The target was a C40 family peptidase from Achromobacter.

Target sequence: MTADQISEYLWKPWEAGATGPNAYDCWGLLRAVRLAHFGGGIPACVLGDAARVLHAEKLRAGEWEIVPTPAHGDGVLMREGSEPHVGIYLAIDGGGVLHAMRGRGVIFTHMRELRIMGFGRCQFYRIYA

Starting minibinder sequence: MDEEFRRFLLEMADELRKAMIKAGESSADIQHLLGFMKENADDPEKQARMLANMAAMLAQKTDSPEARATYEELHERVRAAREEYLERKAQ

In silico complex, binder last:
């Protein structure tokens, strides 16, 4: 996935349950980008707690891997408050996370700026698909 | 060549099992660990990923500082050994 390809996603509106191409939620964006550019590996998900459960199940099955340093195409689990938030790490422009946020739509946030946004606790995971 | 890595993973699984018992982790989590190692005996890479993941997840969940320290140590040991193993395979 290249820097030019990010523009196809940027500023798309956030909608619960949306998987693109016109709107995304956080899981739907991760899945769509993985499917289009990285070989998939993200199951379809019903909203809410199902995403958290699926993430844990993939780790317990050894199908995903917790990694300390992200690589291009890795998933990112972020938390603000009680709600889990997910995105995809891209090694573009020094590294950042492409993610869909309620109220903001699809944005690309540089790693150094995630902490400022309140995502100081990020977990990176490699997807084996 | 893989024999040392496979033996190491079995040792780490046993250490994790002991730490889980001492910390009072659920029987279901302990059985998952044991079953996974048996079912994936021919896939040490997948064994290593699951061991590292489980140690990290347990470290995040536990209220015991002693258990957390043990889980964090096991996580790092498995992750480091897996990285070394992958580097050797790539040569």

All structures and binding outcomes described here came from computation rather than from experiment.

In silico, R79->Q was expected to lower affinity for the target sharply. R79, in the binder's fourth helix, had rested against target P68. With the shorter, uncharged glutamine, no reliable complex was obtained, so the loss could not be traced to a particular contact.

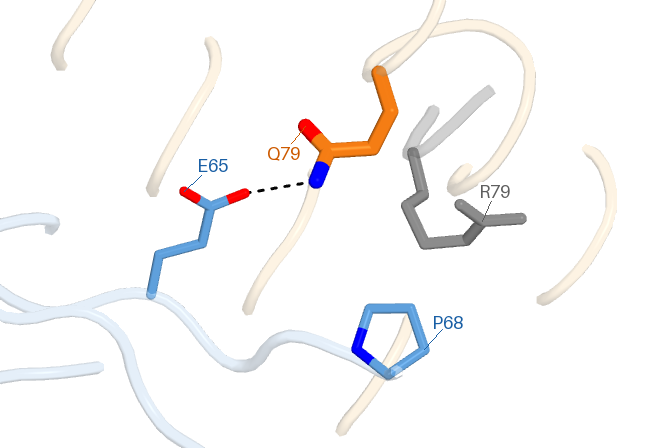
R79->Q near target E65 and P68, with the old side chain in gray, the new one in orange and target residues in blue. Dashes in these pictures mark polar contacts in a single prediction; a bond that most other predictions lack is treated as absent in the text.

H32->L was evaluated for its predicted effect on binding, and the call was strongly unfavorable. In the binder's second helix, H32 had lain against target R60 and hydrogen-bonded to its backbone. A leucine side chain cannot form that bond, which may explain why the variant could not be placed on the target with confidence.

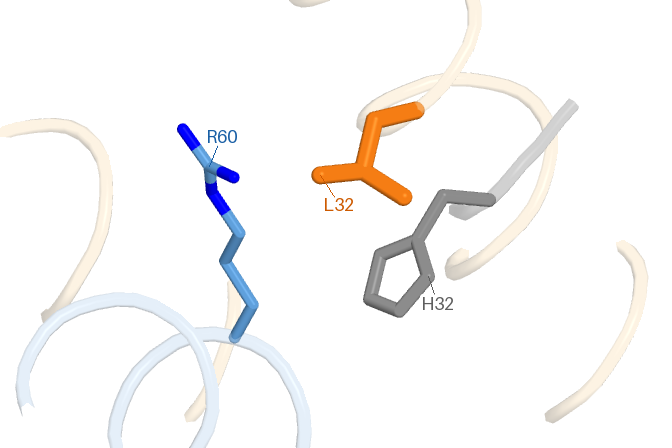
H32->L beside target R60.

R82->K likely made the binder tighter than the parent, according to the prediction. R82, in the fourth helix, had formed a salt bridge with target E65 and a hydrogen bond with Y128. Lysine kept only the salt bridge, suggesting that the charge mattered more, although the contacts did not explain the gain itself. This variant became the parent.

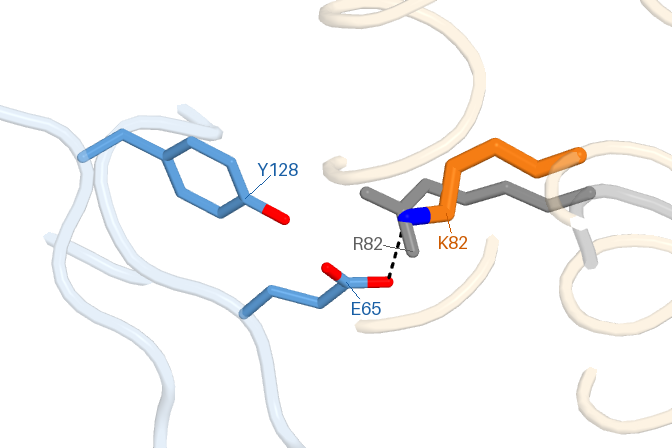
R82->K with target E65 and Y128.

M50->A was predicted to leave the binder about as potent as the parent. M50, in the third helix, had leaned on target R60, whereas alanine only grazed L59 through G62. The methionine contact thus appeared dispensable, but the parent was retained.

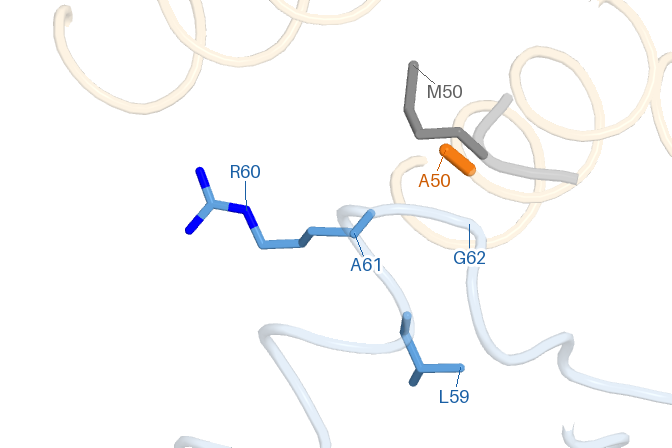
M50->A facing target L59, R60, A61 and G62.

The computed annotation for D29->E, R49->N and M50->W together was strongly affinity-reducing. In the parent, binder D29 had formed a salt bridge with target R60, and M50 had touched the same residue. Binder R49, in the third helix, had hydrogen-bonded to the backbone of target G62 and lain against E65 and Y128. No dependable binding arrangement emerged, and the effects of a longer acid, a shorter neutral side chain and a bulky ring could not be separated.

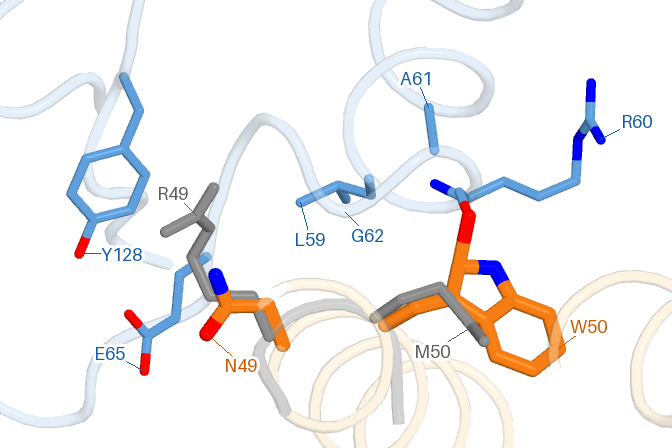
M50->W and R49->N with target L59 through G62, E65 and Y128.

Regarding the target, the R49->E variant was modelled as a much worse binder than the parent. It too lacked a credible docked position. Glutamate cannot donate arginine's hydrogen bond to the backbone of target G62, and it would bring a negative charge near target E63 and E65. Either effect could have contributed.

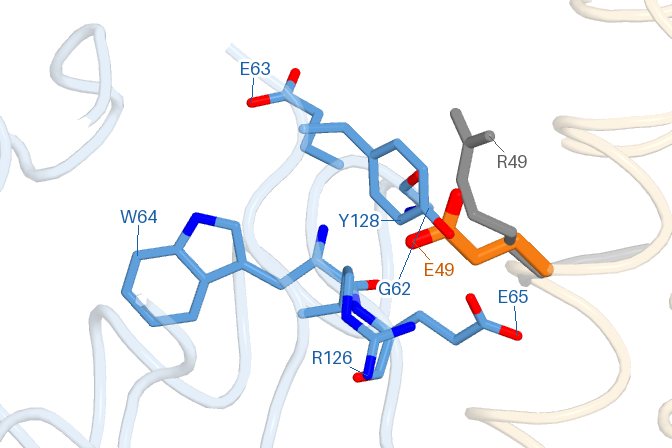
R49->E, laid onto the parent's pose, with target G62 through E65, R126 and Y128.

In silico, H32->E was expected to reduce affinity substantially. The glutamate formed a salt bridge with target R60 in place of histidine's packing and backbone hydrogen bond. Binder M50 and N53 picked up contacts with target A61 and E65, respectively, but binder D29 lost its own salt bridge to R60 and F36 left A61. The new charge pair therefore seemed only to displace an existing one. Together with the leucine result, this suggested that histidine's polar ring suited the position.

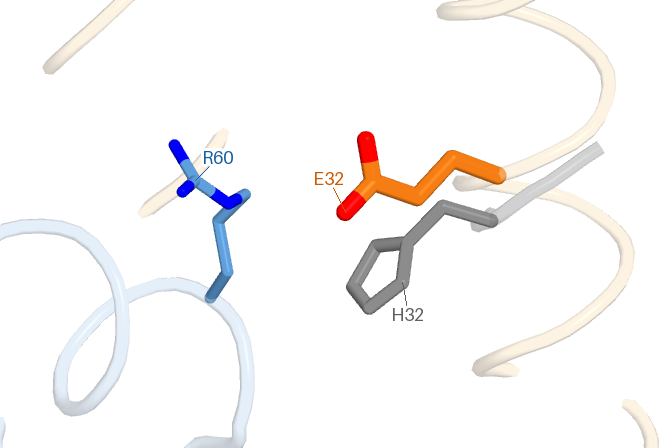
H32->E beside target R60.

When Q60->D was evaluated, the predicted effect on binding was neutral. Binder Q60, in the third helix, had only brushed target Q123, while aspartate formed a salt bridge with the loop residue R121. Such pairs often gain little when water competes for both charges, which may have applied here. The parent was kept.

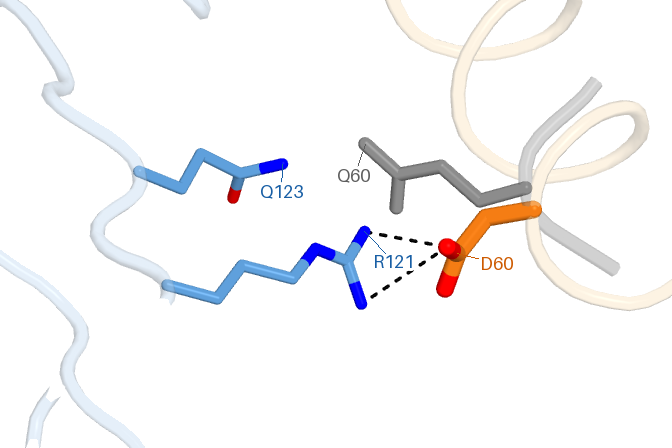
Binder Q60->D with target R121 and Q123.

F36->K likely loosened the modelled binding relative to the parent. F36, in the second helix, had packed against target A61, whereas lysine made only glancing contact with R60. Binder D29 also lost its salt bridge to R60, and H32 its backbone hydrogen bond. A positive charge in place of a nonpolar group may have unsettled the contacts around this arginine.

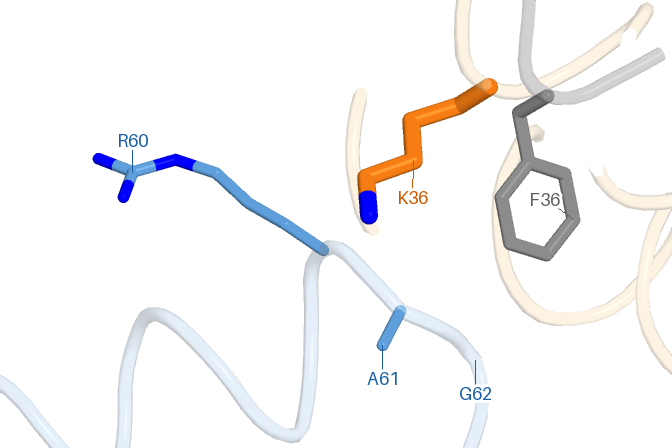
F36->K near target R60, A61 and G62.

F36->Q was predicted to render the binder less potent than the parent. Glutamine scarcely reached target R60 and A61, and a new contact between binder M50 and A61 apparently did not compensate. Since a neutral polar residue also fared poorly, the loss of nonpolar character offered a better common explanation than charge alone.

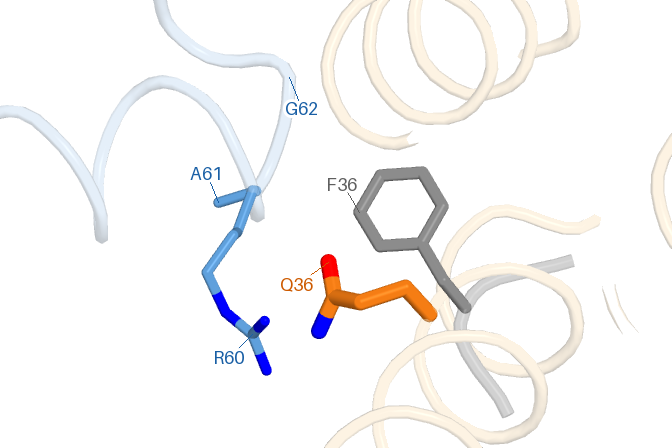
F36->Q near target R60, A61 and G62.

The computed annotation for M1->G, M50->A and H75->W together was strongly affinity-enhancing. Binder position 1 made no lasting target contact before or after, and A50 again gave up methionine's packing on target R60. In the fourth helix, H75 had made no persistent contact, but tryptophan spread over target I66, V67 and P68. Binder F36, R49 and N53 gained packing on target R60, G62 and I66, respectively. Meanwhile, the D29 salt bridge and H32 backbone bond to R60 were lost, as was the contact of binder M57 with target A56. A large ring covering a nonpolar patch was a plausible source of the gain, especially as M50->A alone had been neutral, but H75->W was not tested separately. All three replacements were carried forward.

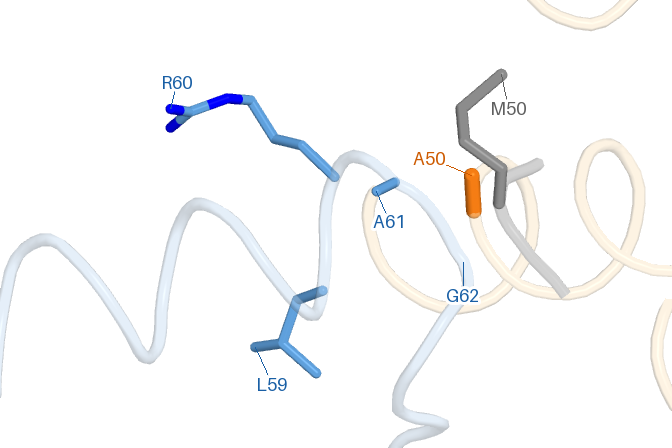
M50->A with target L59, R60, A61 and G62.

Regarding the target, the K46->A variant was predicted to be a worse binder than the new parent. Both lysine and alanine at this third-helix position touched target G62, so the contacts did not account for the decline. Removing a positive charge near target E63 was one possible cause.

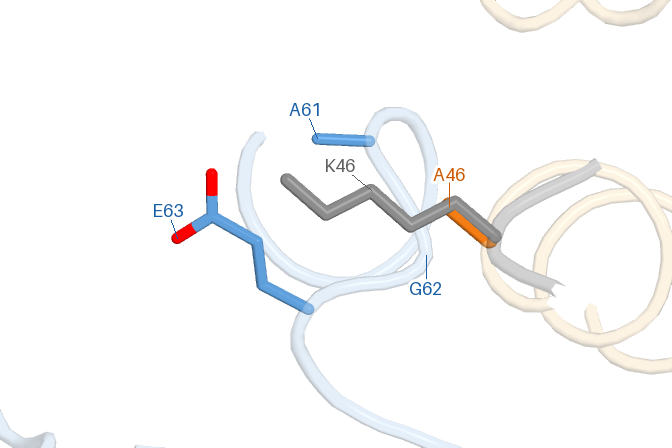
K46->A with target A61, G62 and E63.

In silico, F36->L was expected to raise affinity for the target. Phenylalanine had been resting on target R60 in this parent. Leucine touched it only lightly, while binder H32 gained a hydrogen bond to it. Unlike lysine and glutamine, leucine kept the position nonpolar, and its smaller size may have let R60 settle against H32. This variant became the parent.

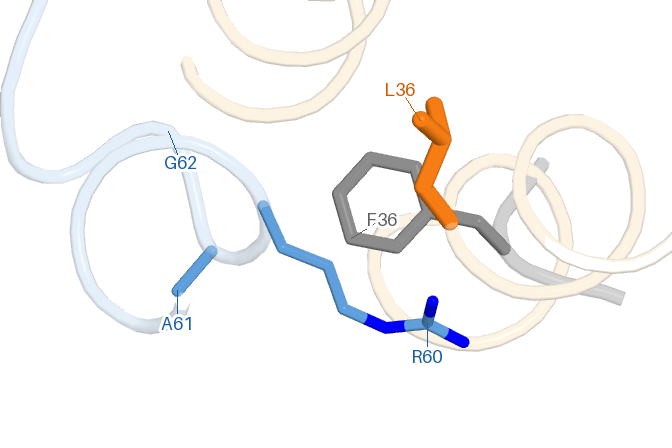
F36->L near target R60, A61 and G62.

E39->D, R49->K and R79->L were evaluated jointly, and the predicted effect on binding was strongly unfavorable. Binder residue 39, in the second helix, kept its salt bridge with target R60. K49 preserved the packing on target G62, E65 and Y128 but not the backbone hydrogen bond to G62. R79 had by now paired with target E65, despite the nearby like charge of R126, whereas leucine only skimmed E65 and P68. Binder N53 also lost contact with E65. New interactions of binder K46 with target E63 (a salt bridge) and binder Q60 with Q123 did not make up the difference. The lost polar bonds were plausible causes, but no single replacement could be blamed.

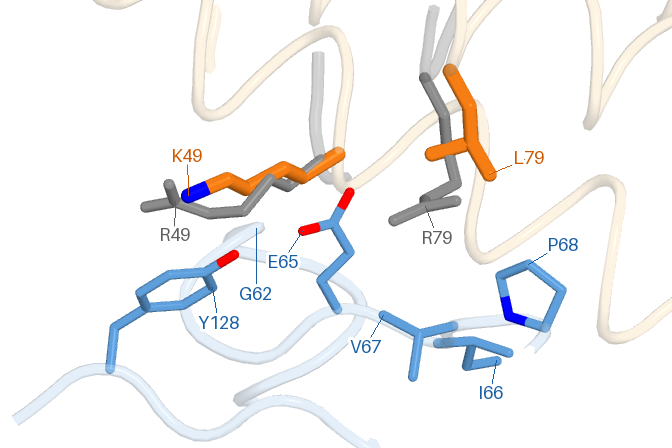
R49->K and R79->L with target G62, E65 through P68 and Y128.

A56->G likely made the binder looser than the parent in the model. The methyl group of binder A56, in the third helix, had sat against target I66, and glycine made no stable contact. Both the missing nonpolar contact and glycine's poor helix propensity could have played a part.

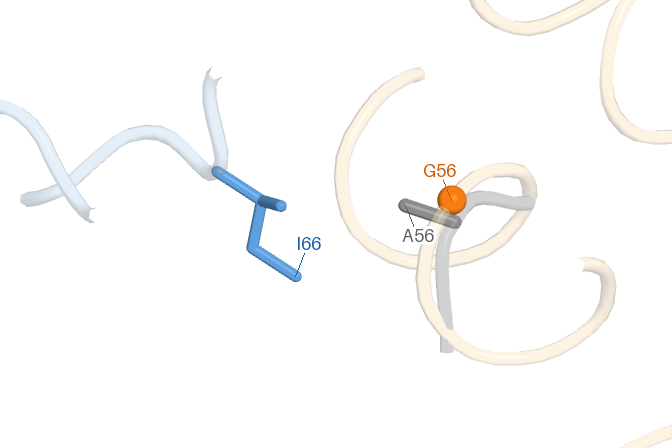
Binder A56->G beside target I66.

A50->F was predicted to render the binder far less potent than the parent. Like alanine, phenylalanine made only marginal contact with target L59, R60 and G62. Binder L36 gained packing on R60, but E39 lost its salt bridge to that residue, and binder N40 lost both its hydrogen bond to the R60 backbone and its contact with A61. The rigid ring may have displaced the second helix's contacts in a way that alanine and flexible methionine did not.

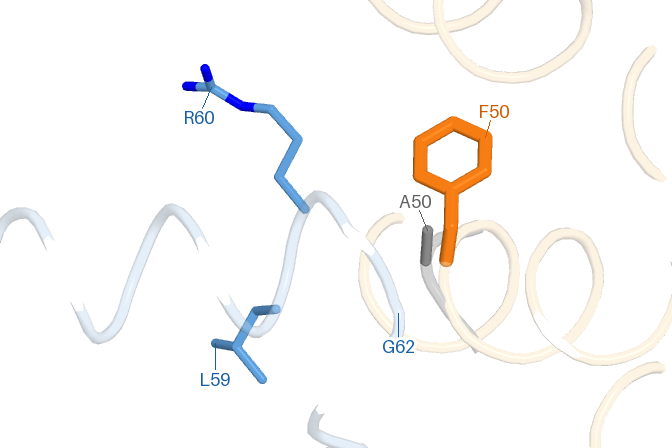
A50->F facing target L59, R60 and G62.

The computed annotation for N53->H was strongly affinity-reducing. From the third helix, binder N53 had hydrogen-bonded to the backbone of target L59, W64 and I66 while nestling against L59, E65 and I66. The histidine variant yielded no trustworthy complex. Asparagine's compact amide both donates and accepts hydrogen bonds, and a larger ring probably could not reproduce that geometry.

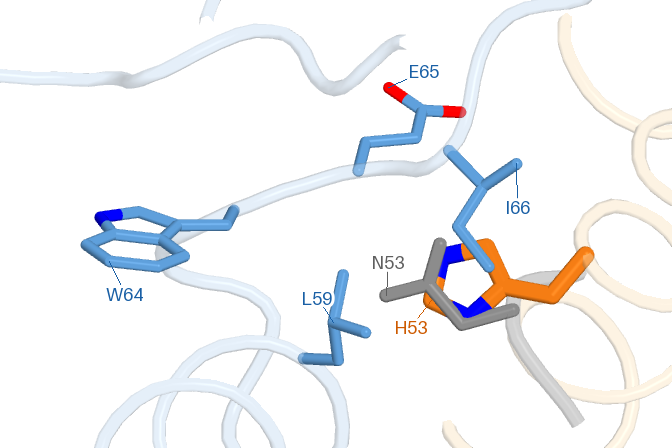
N53->H with target L59, W64, E65 and I66.

Regarding the target, the R79->Q variant of the current parent was modelled as a worse binder. Glutamine gave up the salt bridge with target E65 and stayed at the fringe of E65, I66 and P68. Binder W75 also lost its hydrogen bond to the I66 backbone. The decline was smaller than in the starting design, but arginine's reach and charge seemed useful in both settings.

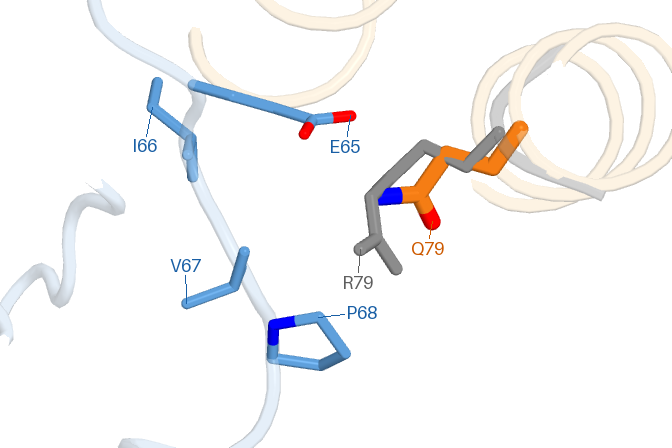
R79->Q with target E65, I66, V67 and P68.

The best design overall was the F36->L variant, which carried M1->G, F36->L, M50->A, H75->W and R82->K. It had a confidently modelled interface and was predicted to bind far better than the starting design.

Final sequence: GDEEFRRFLLEMADELRKAMIKAGESSADIQHLLGLMKENADDPEKQARALANMAAMLAQKTDSPEARATYEELWERVRAAKEEYLERKAQ

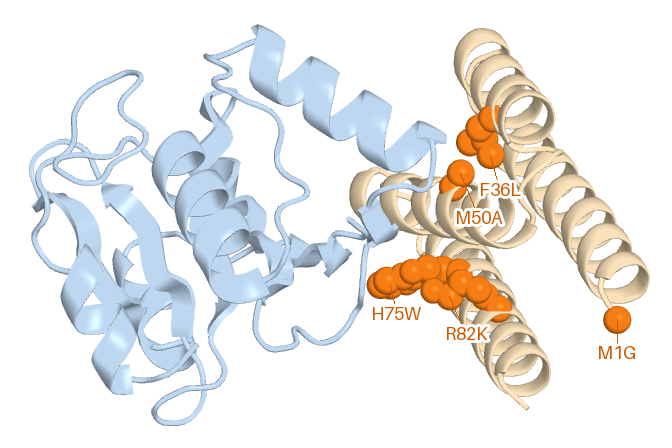
The whole final complex, with the target in pale blue, the binder in pale orange and side chains that differ from the start as orange spheres.

Overall, the predictions favored a binder that gripped target L59 through P68 with both backbone hydrogen bonds and side-chain contacts. Binder N53 and R49 supplied backbone bonds, and no variant replacing either fared well. Target E65 was best met by positive side chains, arginine at binder position 79 and lysine at 82, with lysine also preferred to alanine at 46. Target R60 was held by binder H32, E39 and N40, with nonpolar leucine favored beside them at 36. The nonpolar stretch from target I66 to P68 suited alanine at binder position 56 and, on evidence from a combined variant, tryptophan at 75.

The predictions disfavored a bulky aromatic residue at binder position 50, lysine or glutamine at 36, an acid at 49, glycine at 56, and leucine or glutamate at 32. New salt bridges from position 32 or 60 brought no predicted benefit.